Q: Which surface of the target does this binder cover? The target is a SnoaL-like protein from Actinomycetospora, and the binder is a 68-residue minibinder.

Target: MSGTTSAELEATVRGYMDACTSGDADAVAAHLAGNARHFFPPDMYDGPWVGARVIAQRWATAVRERGSSWTVDAIVVDEPRRQAVCEWTHHKGSLGVILRGAEWYEFDDDGLITEIRAYYASPQASGYERLELGGFEYAERGYPYP

Starting binder: SVEERFDFVMDVLASPDSDLTKEDIRLFIGVLKSDLRAAIRSGETGEEADAYKASLVEMIAELEKLLQ

Predicted starting complex, target first:
Amino acid sequence: MSGTTSAELEATVRGYMDACTSGDADAVAAHLAGNARHFFPPDMYDGPWVGARVIAQRWATAVRERGSSWTVDAIVVDEPRRQAVCEWTHHKGSLGVILRGAEWYEFDDDGLITEIRAYYASPQASGYERLELGGFEYAERGYPYP
Amino acid sequence: SVEERFDFVMDVLASPDSDLTKEDIRLFIGVLKSDLRAAIRSGETGEEADAYKASLVEMIAELEKLLQ
């Protein structure tokens, strides 16, 4: 019998992001398959990150060094394919920086995350403190806004 | 405060194990430039206002050296 429903996969993504925000590497790792992989745009964070412990430690470091916190602003789950996509906001609170993006998740049969593919809003707008969509009305749409 | 944030960033960067990237530095410079523009557009004058703007200019210059 399938052990993972759409609601359970969504809860895993939200739990993972909450764990990242908590700075608790053990909590982060609990959401990941042991061999999980996290992909980034080229040259970002010396990615890809391979292994649940590596991913967990790198995000715990982000909380410590950047004051990082994340929100899941929107999410779509495709249960038959064991995939999810969320839209996120990453506050680097200690720097006063906001980043927006989306990421794909893949899950194993037990509902643990096996792969994360992160896509960042990446305008060539120099001098801005945020990497955001141009002309998008974040506040009116209920997204976190500083 | 902006000074506290700058000091925090510089303290982290002083560690040989720092995970901060050049992109983190660029984005932080963006925050400081936005603060400086706001201070200039406010039109506030006086010793405190001038010192604040001068400190932002110095912080930006220091961070820009790290990108060279």

A: It covers a charged stretch of target helix bearing R58, T61, E65 and R66, the strands and loop from K92 to V97, and a second loop around E129 and L131. The binder meets these with its first two helices and the loop between them. All structures and outcomes here are computed predictions about the interface, not measurements.

Q: What does R5->Y/D19->N do, in the binder's first helix and loop?

A: It is predicted to destabilize the complex greatly. R5 lay against target S94, L95 and G96 and hydrogen-bonded to the S94 backbone, while D19 formed a salt bridge with target R58. Both charges are gone, and the variant has no reliable placement, so neither change can be singled out.

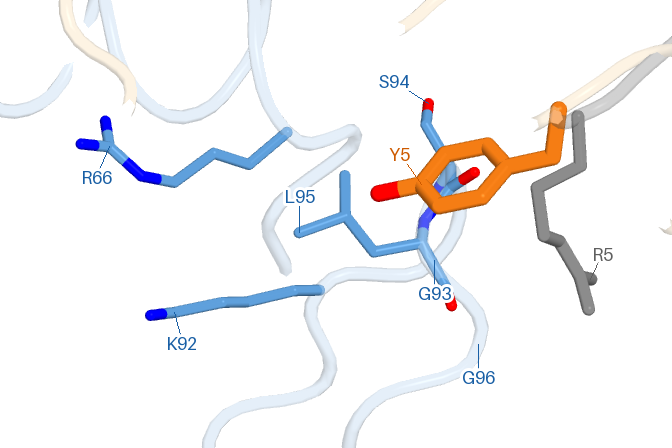
R5->Y is overlaid on the earlier pose, with the old side chain gray, the new one orange, and target residues including S94, L95 and G96 blue. Dashes in these pictures mark polar contacts in a single prediction; the text follows the consensus of the predictions, so the two can differ.

Q: And L20->Y/G30->W, in the loop and second helix?

A: By the model, this variant is far less likely to bind. L20 rested on target R66, and G30 only grazed target G127, Y128 and E129. Two large rings may not fit there, though the predicted arrangement is too uncertain to show it.

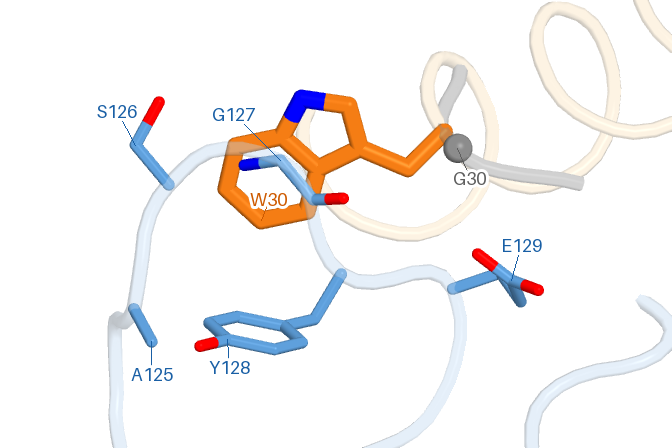
G30->W appears beside target G127, Y128 and E129.

Q: How does F8->P fare in the first helix?

A: The prediction is a much less stable complex, with no settled binding position. F8 leaned on target E65 and S94. Proline removes that ring and lacks the backbone NH a helix needs, so it may also distort the binder.

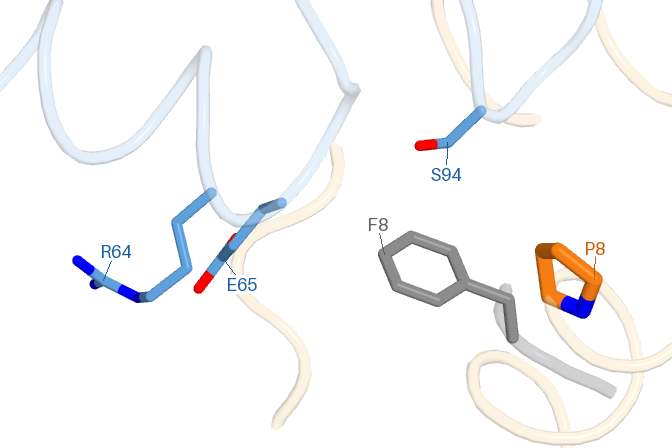
F8->P is overlaid on the earlier pose near target R64, E65 and S94.

Q: What about R5->E/F8->R?

A: Binding becomes far less likely, by the model. Both original residues touched target S94. One change reverses a charge and the other replaces an aromatic ring with a flexible cation, but no dependable structure shows which matters more.

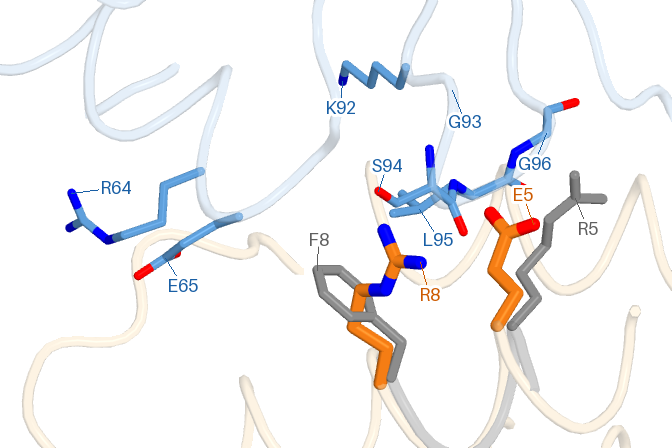
R5->E/F8->R is overlaid on the earlier pose near target E65, S94, L95 and G96.

Q: What comes of V9->A/F28->M, one in each contacting helix?

A: The pair is predicted to destabilize the complex severely, leaving the binder's position unresolved. V9 and F28 both pressed on target L95. A shorter side chain and a more flexible one probably cover that leucine less well.

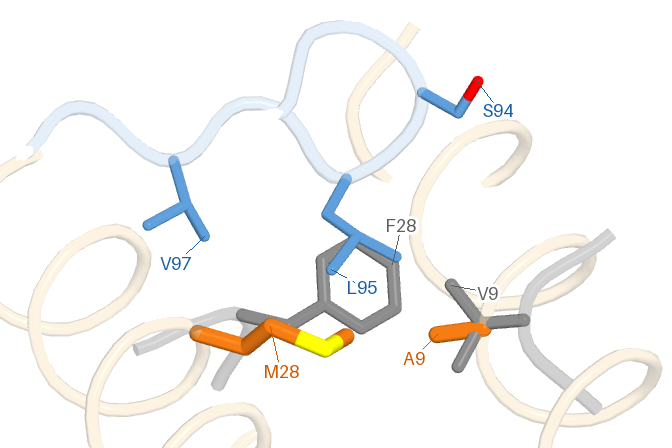
V9->A/F28->M is shown with target S94, L95 and V97.

Q: And L20->F/L27->F?

A: The model finds it much less likely to bind and cannot place it reliably. L20 contacted target R66, and L27, in the second helix, contacted target V97 and L131. Phenylalanine is still hydrophobic, so size or shape is the likelier problem. The starting design remains the running best.

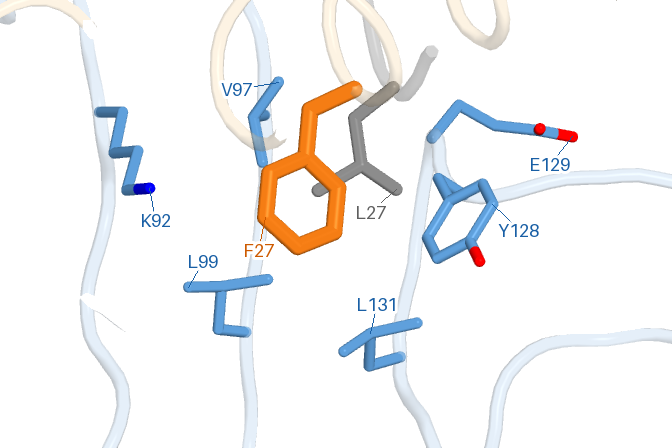
L27->F is shown among target V97, L99, Y128 and L131.

Q: What happens with F8->H/D19->E?

A: It is predicted to stabilize the complex and becomes the running best. H8 keeps the contact with target S94 and hydrogen-bonds to the backbone of target E65, which a phenylalanine ring cannot do. E19 retains the salt bridge to target R58, the contact with T61 and the backbone hydrogen bonds to E65 and R66, while its longer chain also lies against R58. Binder R5 loses its bond to target S94. Either change, or both, could supply the gain.

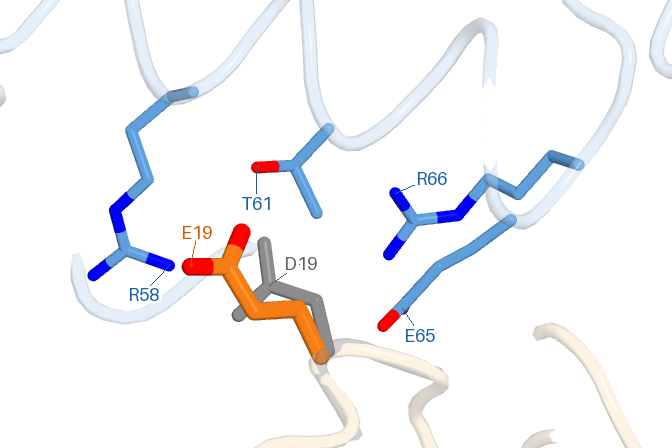
D19->E is shown with target R58, T61, E65 and R66.

Q: From there, what does L27->M do?

A: The variant is more likely to bind, by the model, and is carried forward. Leucine touched target V97 and L131, whereas methionine reaches L99 and Y128 as well. Its flexible, unbranched chain seems to follow this hydrophobic patch better. Binder R5 also gains a hydrogen bond to the backbone of target G93.

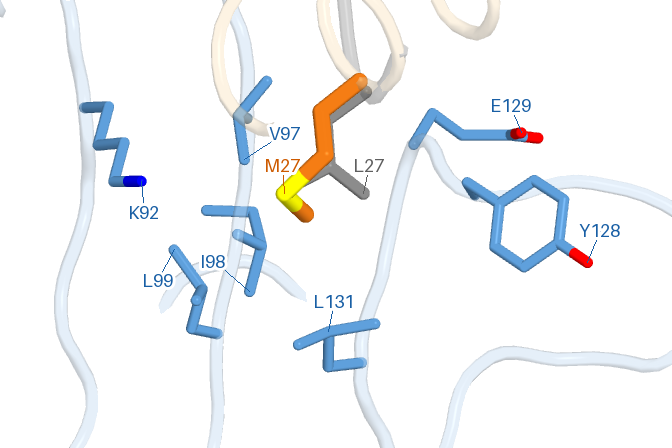
L27->M is shown among target V97, L99, Y128 and L131.

Q: How about E19->L in the loop?

A: A large destabilization is predicted. Leucine keeps the backbone hydrogen bonds and the contact with target T61, but cannot form the salt bridge to target R58, which suggests that the charge matters. Binder V9 and M27 also lose touch with target L95 and Y128, respectively.

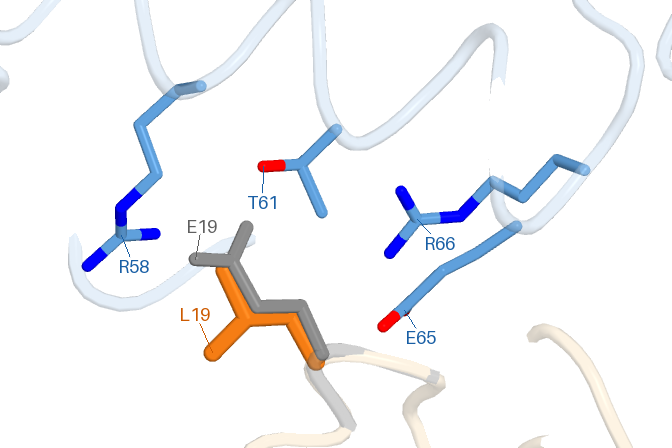
E19->L appears with target R58, T61, E65 and R66.

Q: And H8->N/D17->E, in the first helix and loop?

A: The model rates it less likely to bind than the running best. N8 holds no lasting contact, perhaps being too short to reach the target E65 backbone as histidine did. Binder position 17 only brushes E65 either way. Binder R5 loses its bond to target G93, and binder V9 parts from target L95.

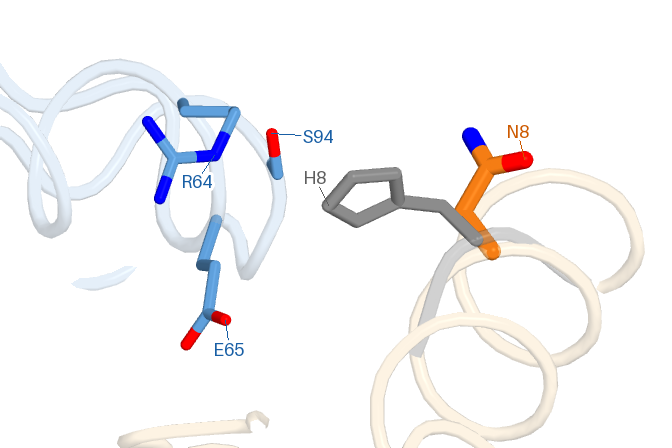
H8->N is shown near target R64, E65 and S94.

Q: What does E19->I/M27->L give?

A: It is predicted to destabilize the complex sharply, and no trustworthy arrangement emerges. Isoleucine cannot pair with the charge of target R58, and leucine earlier reached less of the hydrophobic patch than methionine. Both changes plausibly contribute.

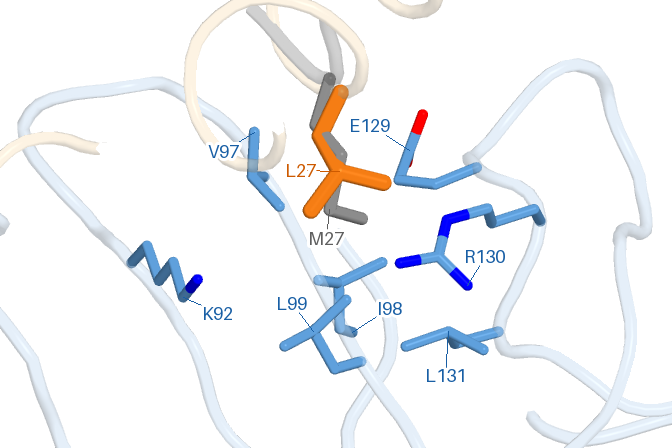
M27->L is shown with target V97, L99 and L131.

Q: What about L20->K alone?

A: By the model, binding is far less likely. L20 lay against target R66 and made a backbone hydrogen bond to target E65. Lysine would put a positive charge beside that arginine, but repulsion is only an inference because the variant's placement is uncertain.

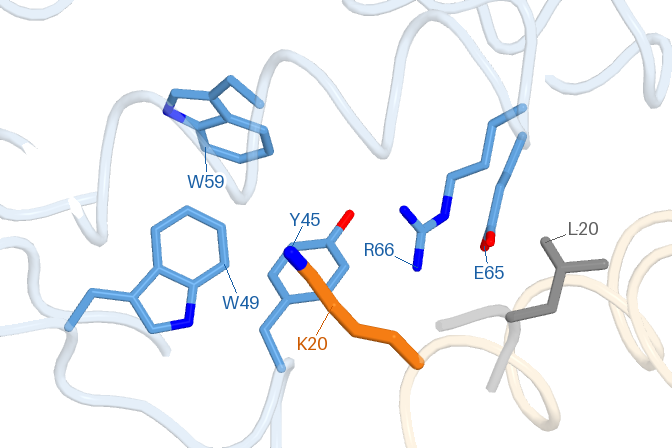
L20->K is overlaid on the earlier pose near target W59, E65 and R66.

Q: And H8->E?

A: The complex is predicted to be much less stable. Glutamate keeps neither the bond to the target E65 backbone nor the contact with target S94. Its carboxylate cannot donate a hydrogen bond and may be repelled by E65. Binder R5 again loses its bond to target G93, and binder V9 its contact with target L95.

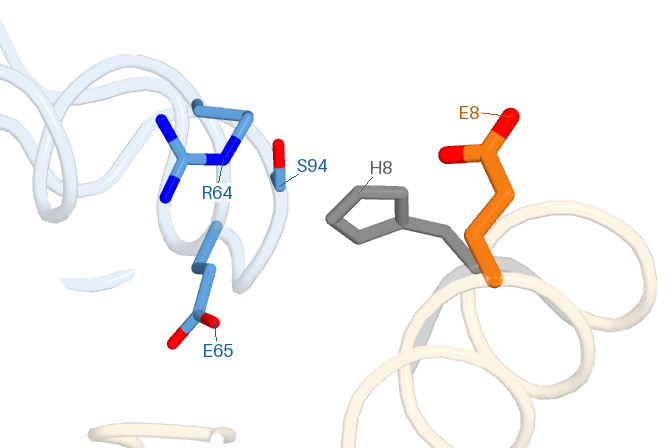
H8->E appears near target R64, E65 and S94.

Q: What does D35->N/K65->A do, in the binder's second and third helices?

A: This variant is more likely to bind, by the model, and becomes the running best. Neither position touches the target consistently, before or after, although binder S34 gains a hydrogen bond to target E129. Removing a nearby negative charge might ease that approach, but the contacts do not establish a cause or separate the two changes.

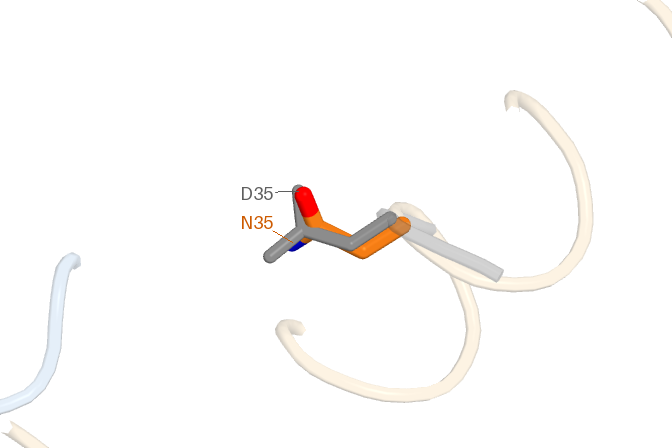
D35->N is shown with no target residue near enough to draw.

Q: How does R5->M/V12->M fare in the first helix?

A: It is predicted to destabilize the complex heavily, with no clear docking position. R5 bonded to the target G93 backbone and lay along that loop, while V12 touched target E65. Methionine lacks arginine's hydrogen-bond donors and is larger than valine, so either change could be responsible.

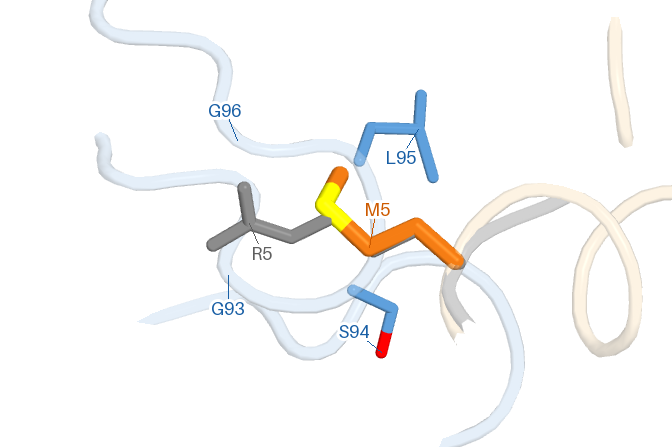
R5->M is overlaid on the earlier pose beside target G93, S94, L95 and G96.

Q: And E19->K/G30->S?

A: The model makes this one less likely to bind. K19 keeps the backbone bonds but sets a positive charge near target R58 in place of the salt bridge. Binder V9 and M27 lose target L95 and L99, respectively. S30, however, settles against target Y128 and E129 and hydrogen-bonds to E129. That may explain why the loss is milder than with E19->L, though no variant isolates the serine.

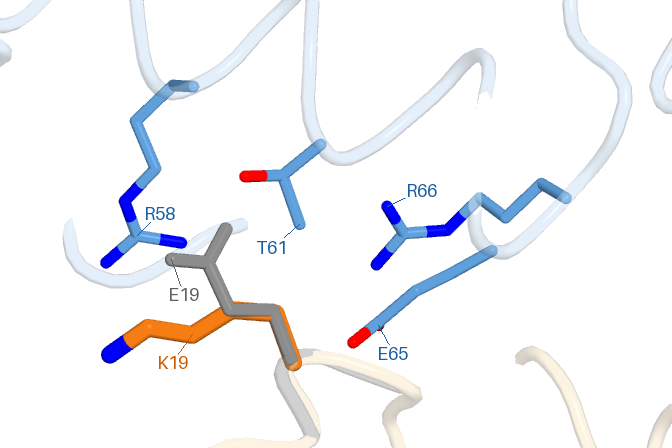
E19->K is shown with target R58, T61, E65 and R66.

Q: What about D24->W in the second helix?

A: Strong destabilization is predicted, and the binder finds no definite position. D24 formed salt bridges with target R66 and K92 and touched target L95. Tryptophan removes the charge and adds bulk, probably breaking a link to both the target's helix and its strand.

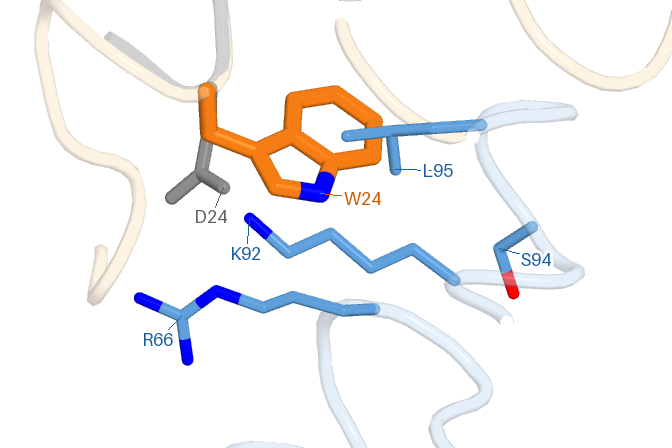
D24->W is overlaid on the earlier pose near target R66, K92 and L95.

Q: What happens with R5->Y/F28->W?

A: It is far less likely to bind, by the model. R5 and F28 both met target L95, with R5 also bonding to the target G93 backbone. The new rings may crowd that loop, but there is no reliable structure to confirm it.

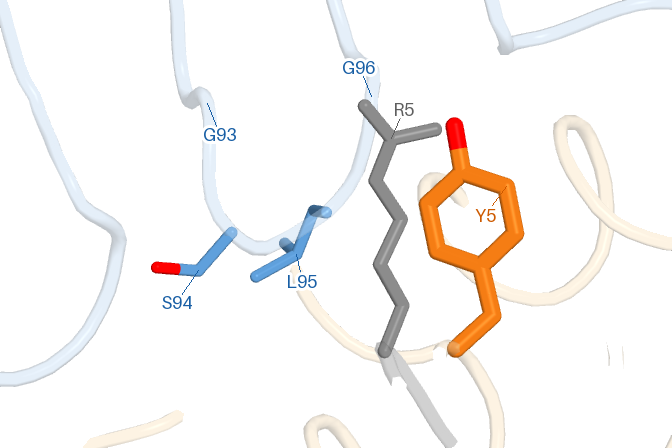
R5->Y is overlaid on the earlier pose beside target G93, S94, L95 and G96.

Q: Which design is best overall?

A: The one carrying F8->H/D19->E/L27->M/D35->N/K65->A, which the model finds far more likely to bind than the start, with a confidently predicted interface.

Final binder: SVEERFDHVMDVLASPDSELTKEDIRMFIGVLKSNLRAAIRSGETGEEADAYKASLVEMIAELEALLQ

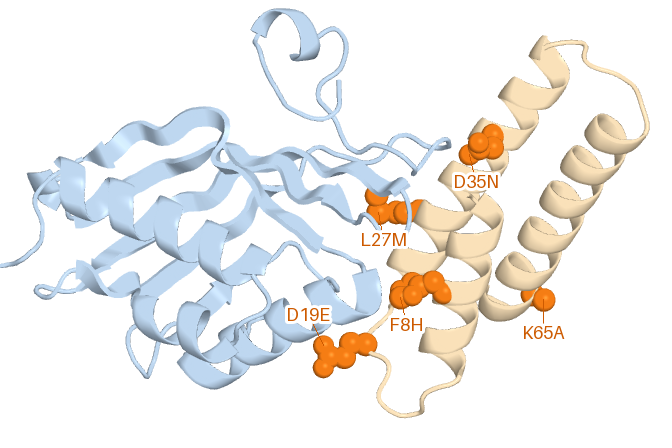
The whole final complex is shown with the target pale blue, the binder pale orange, and side chains that differ from the start as orange spheres.

Q: So what does this target want from a binder?

A: The predictions favor acidic side chains facing its positive charges: binder E19 at target R58, and binder D24 between target R66 and K92. They favor hydrogen-bond donors toward its backbone, with binder R5 at target G93 and binder H8 at target E65, along with a bond from binder S34 to target E129. Hydrophobic contact comes from binder V9 and F28 around target L95, and from a flexible M27 across target V97, L99, Y128 and L131.

They argue against losing the acid at binder position 19 or 24, placing lysine at 20, or putting proline or glutamate at 8. Variants that replace binder R5 or add larger aromatic rings at the interface also fare poorly, though most of that evidence comes from paired changes.